# Fitting a nanobody to a bacterial phosphatase-domain protein

The surface this nanobody covers is a patchwork of helices, strands and loops, with both oily and charged side chains. It belongs to a bacterial phosphotyrosine protein phosphatase I domain-containing protein.

Target: MKKILFVCTGNSCRSPMAEGLLEKMFEEKGIQNIEVFSAGINPVPGEPPARDAIEVLRREGVDISNHRGAYITYDLISQADLILVMGKTHKEKILAMGPQVKGRIFLLREFAGDWTEDENLDITDPIGQPISVYEKCLLEIKNALKKALPKIIEMVEEPDGNSNRK

Starting nanobody: QVQLVETGGGSVQAGDSLTLSCAASERIDDFEIIGWYRQVPGKEREPVAALFPVFNIANYADSVEGRFTISRDNAKNTMYLRMSSLKPEDTAVYYCAAQDPDSDSLSSNYWGQGTQVTVSS

Predicted complex (target, then binder):
């Protein structure tokens, strides 16, 4: 059972949206050997997701209304096989908490292959902004997850590159 | 400091194959991300392929997907880029690059000097 952990600051928008979208993508492809979680660096514990985050995901057929904000913990990062964070400051904080996660923690857009020398790969926090900013955030996360999905599936289903190809 | 040295560049015809090598001063498996970039004169460097060693998986640019394969030999501290079905559009200077695992800056990369690949029609 592989475990994927999304991390943002509040665990009320970006990371629950990523969690819900990826779970739906797995359901659509019949993938069952992966668990998805999300947590925050500084959440309000037990708080539901932002109203506009719930609304924009509902339009995608994804219901995150039962999600409750949770702190990132050492146990969560230790158990995660892949950690996908929304920004550089999240990566820095997680590495300070558990340096052993080096090599399995990435910015979501970095893992998705948006890696360029001149591009800021952070996914901007939409909190406190109009719903149109939540829509842009959703699109950015969704596009990154679409690019990452084949790689995530390969991580779970196929052994490493020892295949004997003719 | 990490050192990266590219070899294997040259001139070939469209449809040919060519393999680039990147010798690293550290084990390939010790990098978070290591891979290949290319630069056409007058354009910005663009990613070509990246290896995530812990997961043994690779990313490829859309323009090279299915034609290029990244691989490594940890015993030799060497990463490879096998380029097949080469097109004139693949003409560029190819750079090996690795994210600095010990830097205070998360955006820092180490770069090789580059190797020229020229594909004639």
């Amino acid at each position: 059972m592989k475990k994927i952990l999304f991390v943002c600051t509040g665990n009320s928008c970006r990371s629950p949206m990523a969690e819900g979208l990826l779970e739906k993508m797995f359901e659509e492809k019949g993938i069952q050997n992966i668990e998805v979680f999300s947590a925050g660096i500084n959440p309000v514990p037990g708080e539901p997701p932002a109203r506009d985050a719930i609304e924009v995901l509902r339009r995608e057929g994804v219901d995150i209304s039962n999600h409750r904000g949770a702190y990132i913990t050492y146990d969560l990062i230790s158990q995660a096989d892949l950690i996908l964070v929304m920004g550089k400051t999240h990566k820095e904080k997680i590495l300070a908490m558990g340096p052993q996660v080096k090599g399995r923690i990435f910015l979501l857009r970095e893992f998705a292959g948006d890696w360029t020398e001149d591009e800021n790969l952070d996914i901007t926090d939409p909190i406190g902004q109009p719903i149109s900013v939540y829509e842009k955030c959703l699109l950015e996360i969704k596009n990154a997850l679409k690019k990452a999905l084949p790689k995530i599936i390969e991580m779970v289903e196929e052994p490493d590159g020892n295949s004997n190809r003719k | 400091q990490v050192q990266l040295v590219e070899t294997g560049g040259g001139s070939v015809q469209a449809g040919d194959s060519l393999t680039l090598s990147c010798a690293a001063s550290e084990r390939i498996d010790d990098f978070e991300i290591i891979g290949w970039y290319r630069q056409v004169p007058g354009k910005e460097r663009e990613p070509v392929a990246a290896l995530f060693p812990v997961f043994n998986i690779a990313n490829y640019a859309d323009s090279v997907e299915g034609r290029f394969t990244i691989s490594r030999d940890n015993a030799k501290n060497t990463m490879y880029l096998r380029m097949s079905s080469l097109k004139p559009e693949d003409t560029a200077v190819y750079y090996c690059a690795a994210q600095d695992p010990d830097s205070d800056s998360l955006s820092s990369n180490y770069w090789g000097q580059g190797t020229q690949v020229t594909v004639s029609s």

All structures and binding changes here are computed, not measured at the bench.

Each mutant is built on the template, the best design so far. Residues belong to the binder unless labelled as the target's, and numbering runs sequentially along each chain, with no antibody scheme. CDR1, CDR2 and CDR3 are the nanobody's variable loops.

## F55→L/A58→G/L106→F

F55 and A58 sit in CDR2 and L106 in CDR3. Their contacts are unknown, because the starting nanobody cannot be placed reliably. Would you expect these mutations to help it engage the target?

Prediction: Yes, they should help greatly.

L55 nestles against target L82, R104, F106 and F111. The binder's F106 meets target L107 and L121, while G58 grazes target E154. Covering two hydrophobic patches probably anchors the nanobody, though no single mutation can take the credit. This mutant becomes the template.

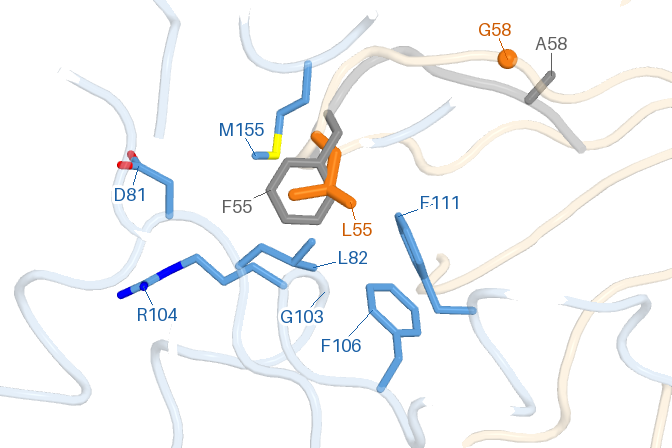
F55→L and A58→G near target L82, R104, F106 and F111, with old side chains gray, new ones orange and target residues blue. These views use one predicted model apiece and draw its polar contacts as dashes; the text goes by what most predictions agree on, which may be fewer bonds.

## G35→W/F52→I/I57→K

G35 in CDR1 has no consistent partner. In CDR2, F52 rests on target F106 and F111, and I57 on target F111, K151, E154 and M155. Keep or toss, binding-wise?

Prediction: Toss; modelled binding worsens sharply.

The nanobody no longer docks convincingly. Losing an aromatic ring, placing a charge against oily side chains or crowding position 35 could each be responsible.

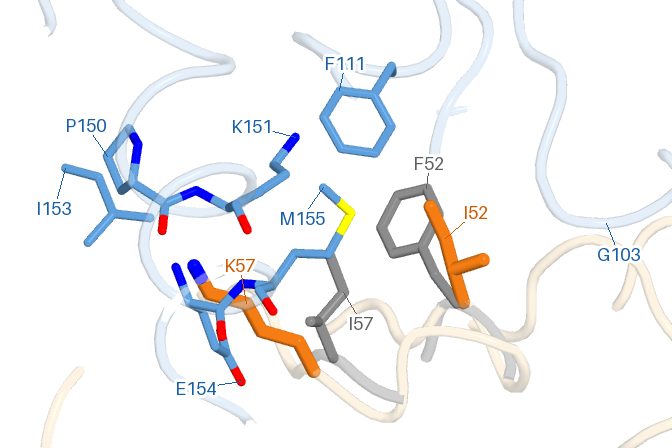
I57→K and F52→I laid onto the template's pose, near target F111, K151, E154 and M155.

## E32→L/I57→F/N59→Y

E32 in CDR1 forms a salt bridge with target K91. I57 lies against target F111 and M155, and N59 in CDR2 against target K151. Do these mutations confer improved recognition?

Prediction: No; computed recognition is about the same.

In a shifted pose, L32 meets target G103 and F106, F57 trades target F111 for E158, and Y59 covers target P150 and K151. New packing may offset the lost salt bridge. The template stays.

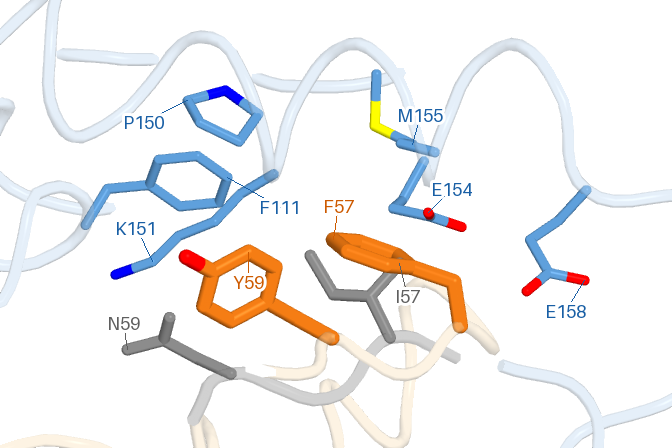
I57→F and N59→Y beside target P150, K151, M155 and E158.

## N59→D

N59 leans on target K151 without complementing its charge. Is aspartate here deleterious to binding?

Prediction: No; it should be advantageous.

The pose adjusts, and D59 adds a salt bridge to its packing against target K151. Aspartate is nearly the same size as asparagine, so charge pairing is the likely benefit. D59 joins the template.

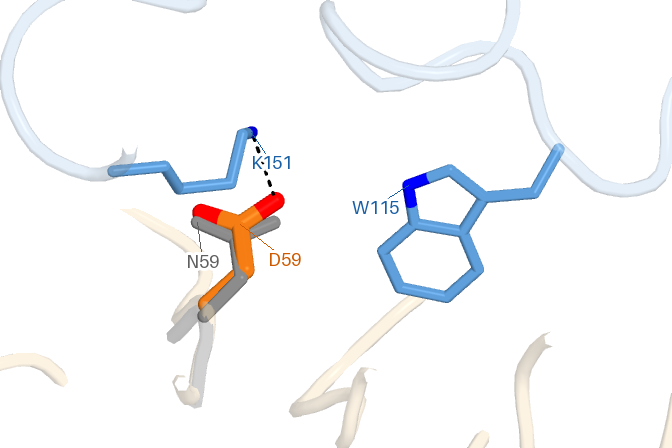
N59→D with target W115 and K151.

## N56→D

N56 in CDR2 touches target R165 and makes a backbone hydrogen bond with it. What's the binding outcome of this mutation?

Prediction: A large reduction in modelled binding.

The pose moves, leaving D56 without a lasting partner. A nearby arginine does not guarantee a salt bridge, and the acidic target residues E154 and E158 may repel the new charge.

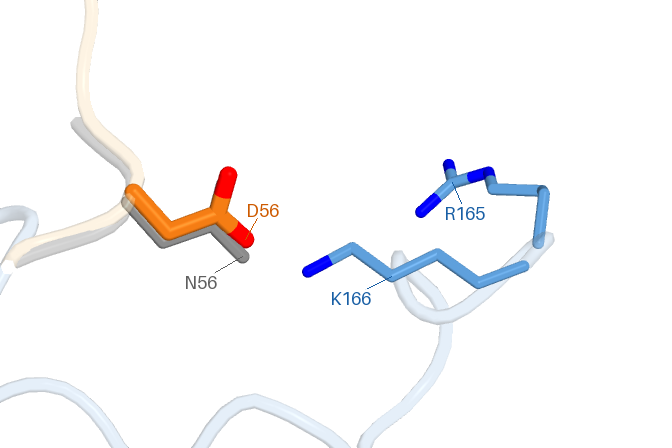
N56→D with target R165 and K166.

## N56→S/I57→L/S105→G

N56 contacts target R165, I57 spans target F111 and the helix bearing M155, and S105 in CDR3 has no regular contact. What is your verdict: a help, a hindrance or neither?

Prediction: Neither, really, for expected binding.

The nanobody shifts. L57 retains target F111, K151 and E154, while S56 brushes target E158 and N164, and G105 target L95. Leucine probably preserves enough of isoleucine's packing. The template is unchanged.

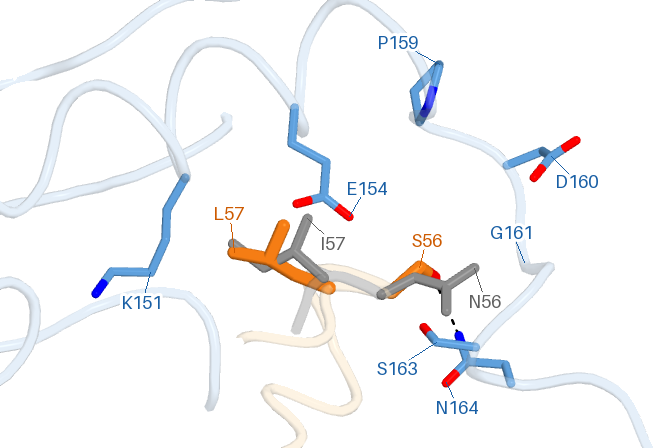
I57→L and N56→S near target K151, E154 and N164.

## I57→Y/D102→Q/N109→Q

I57 sits against target F111 and M155. In CDR3, D102 skims target K102, and N109 has no stable contact. Would you expect these mutations to help engagement?

Prediction: No, they should hinder it severely.

No dependable pose emerges, so contacts cannot explain the loss. Tyrosine's hydroxyl may fit poorly at position 57, but either glutamine could also contribute.

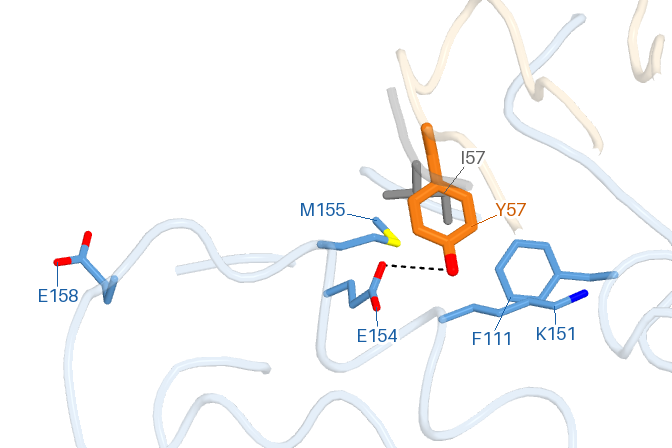
I57→Y among target F111, K151, E154 and M155.

## V54→N/I57→E/Q99→G

V54 in CDR2 rests on target G103, I57 touches target F111 and E154, and Q99 in CDR3 hydrogen-bonds to target E110. Is this mutant one to keep or toss?

Prediction: Toss; computed binding falls steeply.

The nanobody's placement becomes uncertain. E57 would put an acid beside target E154 and a hydrophobic patch, a plausible penalty that cannot be separated from the other two mutations.

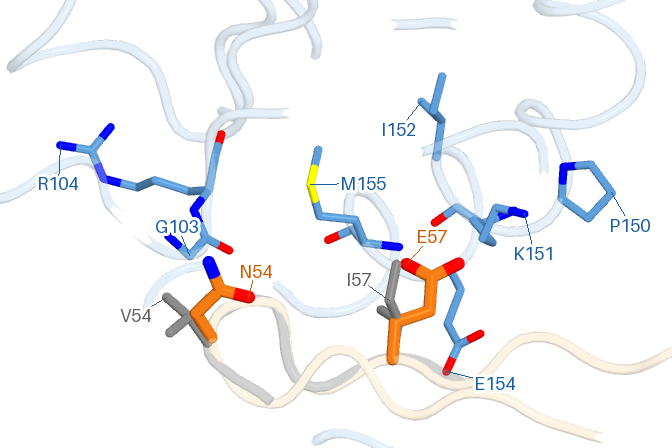
I57→E and V54→N superimposed on the template's pose, near target G103, K151 and E154.

## E32→A/L55→I/P101→I

E32 pairs with target K91 but lies near the like charge of target E110. L55 contacts target L82, R104, F106 and F111, and P101 in CDR3 makes a backbone hydrogen bond to target K102. Does this mutant recognize the target better?

Prediction: No, recognition is expected to worsen.

A32 loses the salt bridge, I55 loses target L82 and F106, and I101 rests on target K102 and G103. A new salt bridge from D102 to target K102 apparently cannot compensate.

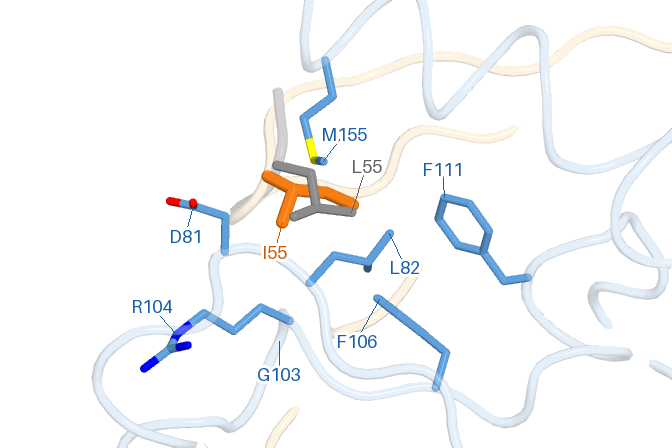
L55→I beside target L82, R104, F106 and F111.

## G35→P/Q99→K/S105→G

G35 and S105 lack steady partners, while Q99 hydrogen-bonds to target E110. Are these mutations deleterious to binding?

Prediction: No; together they are modelled as advantageous.

P35 settles against target W115. K99 only grazes target E110, and G105 target K88, while D104 gains a backbone hydrogen bond to that lysine and F106 packs against target L121. Added packing and a repositioned CDR3 may share the credit. All three mutations enter the template.

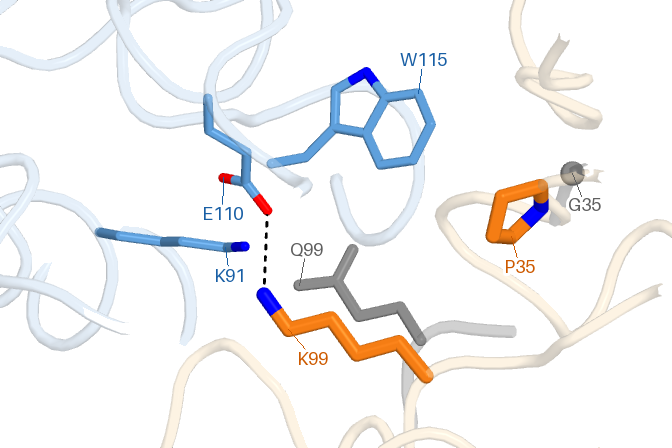
Q99→K and G35→P with target K91, E110 and W115.

## E32→N/L55→F/G105→S

E32 pairs with target K91, L55 touches target L82, R104 and F111, and G105 brushes target K88. What's the binding outcome here?

Prediction: A reduction in computed binding.

N32 hydrogen-bonds to the backbone of target I105, and S105 to target D118. However, the salt bridge disappears, F55 and I57 both lose target F111, and D104 releases target K88. These losses probably outweigh the new bonds.

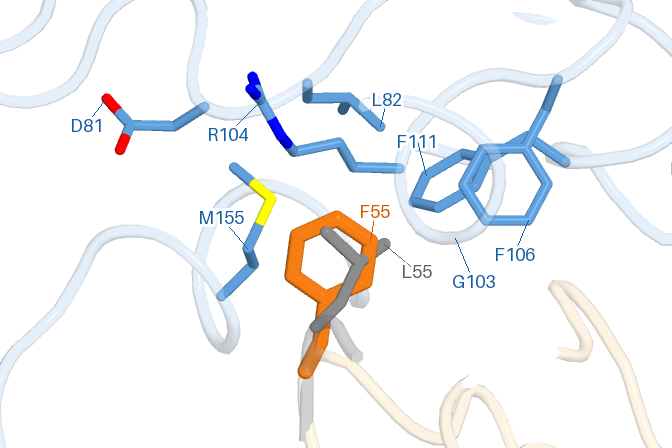
L55→F near target L82, F106, F111 and M155.

## E32→W/I33→Y/I57→S

Next to E32 and its bridge to target K91, I33 contacts target F106 and W115. I57 covers target F111 and M155. Would you call these mutations a help, a hindrance or neither?

Prediction: A major hindrance to modelled binding.

In an altered pose, W32 lies against target K91, and Y33 against target F106, E110 and W115. S57 hydrogen-bonds to target E154 but gives up the hydrophobic packing, likely part of the cost.

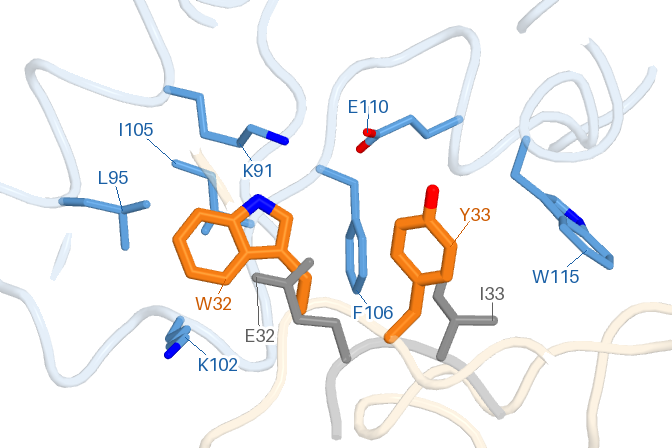
E32→W and I33→Y near target K91, F106, E110 and W115.

## E32→Q/N56→S/I57→L

E32 lies near both target K91 and E110, N56 now skims target E154 and E158, and I57 still covers target F111 and M155. Would you expect these mutations to aid engagement?

Prediction: No, computed engagement seems unaffected.

Q32 hydrogen-bonds to target K91 and the backbone of target K102 and I105. These bonds, with less repulsion, may make up for the salt bridge. L57 keeps target F111, and S56 grazes target R165. The template stands.

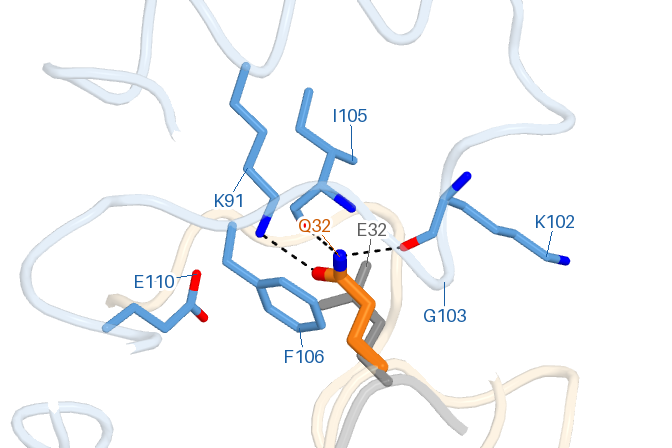
E32→Q with target K91, K102, I105 and E110.

## D59→N

D59 forms a salt bridge with target K151. Is restoring asparagine deleterious to binding?

Prediction: Yes, it is expected to be deleterious.

N59 touches target K151 and W115 without the charge pairing. I33 and framework Y37 also lose target W115, and framework P47 loses target T116, suggesting that the bridge helps seat neighboring contacts.

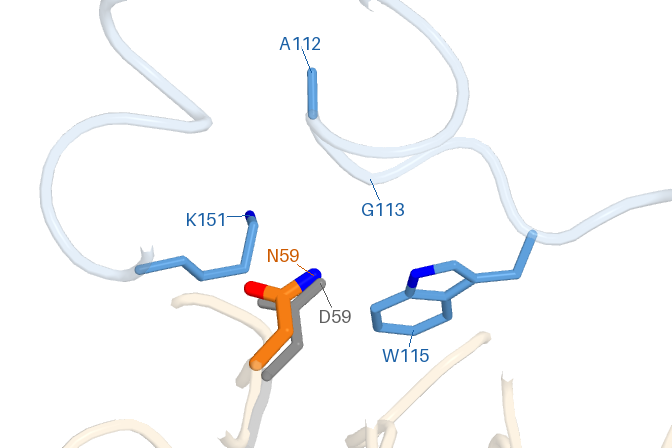
D59→N beside target W115 and K151.

## S107→K

S107 in CDR3 hydrogen-bonds to target D118. What's the binding outcome of a lysine here?

Prediction: No meaningful shift in modelled binding.

K107 rests against target D118 with neither a hydrogen bond nor a salt bridge. Loose charge attraction may merely replace the lost bond. The template keeps serine.

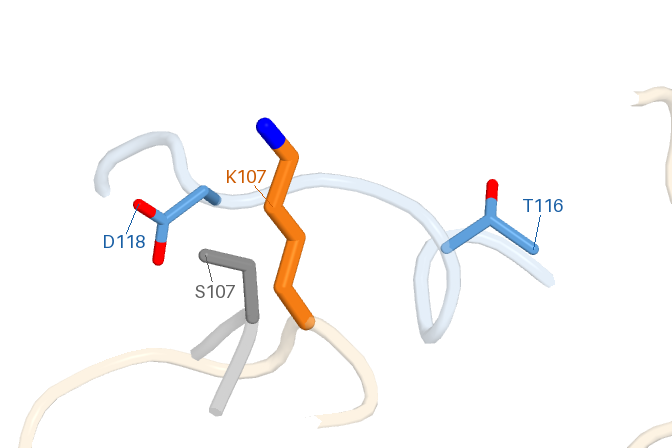
S107→K with target T116 and D118.

## What this target wants from a binder

The best design carries G35→P/F55→L/A58→G/N59→D/Q99→K/S105→G/L106→F. Its predicted binding is far better than the starting nanobody's, with moderate confidence in the interface.

Final nanobody: QVQLVETGGGSVQAGDSLTLSCAASERIDDFEIIPWYRQVPGKEREPVAALFPVLNIGDYADSVEGRFTISRDNAKNTMYLRMSSLKPEDTAVYYCAAKDPDSDGFSSNYWGQGTQVTVSS

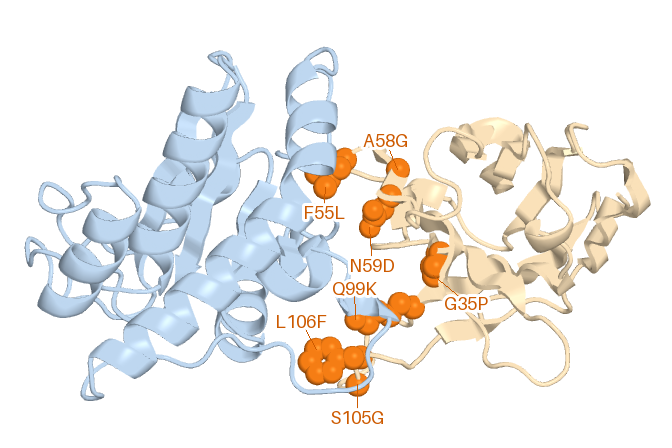
The final complex, with the target pale blue, the binder pale orange and side chains that differ from the start as orange spheres.

The predictions favor a hydrophobic center. F52, L55 and I57 gather around target F111, while I33, P35, Y37 and A50 surround target W115. In CDR3, F106 covers target N120 and L121.

Around that center, they favor well-placed polar partners. Aspartate at 59, facing target K151, has the clearest support, from single mutations in both directions. Position 32 appears to suit glutamate or glutamine, either of which bonds to target K91.

They disfavor aspartate at 56. Position 57 seems to need a nonpolar side chain: leucine and phenylalanine appear in neutral mutants, whereas lysine, glutamate, serine and tyrosine all accompany large predicted losses. At 55, leucine looks preferable to isoleucine or phenylalanine. The lessons at 32, 55 and 57 remain tentative, because those positions never change alone.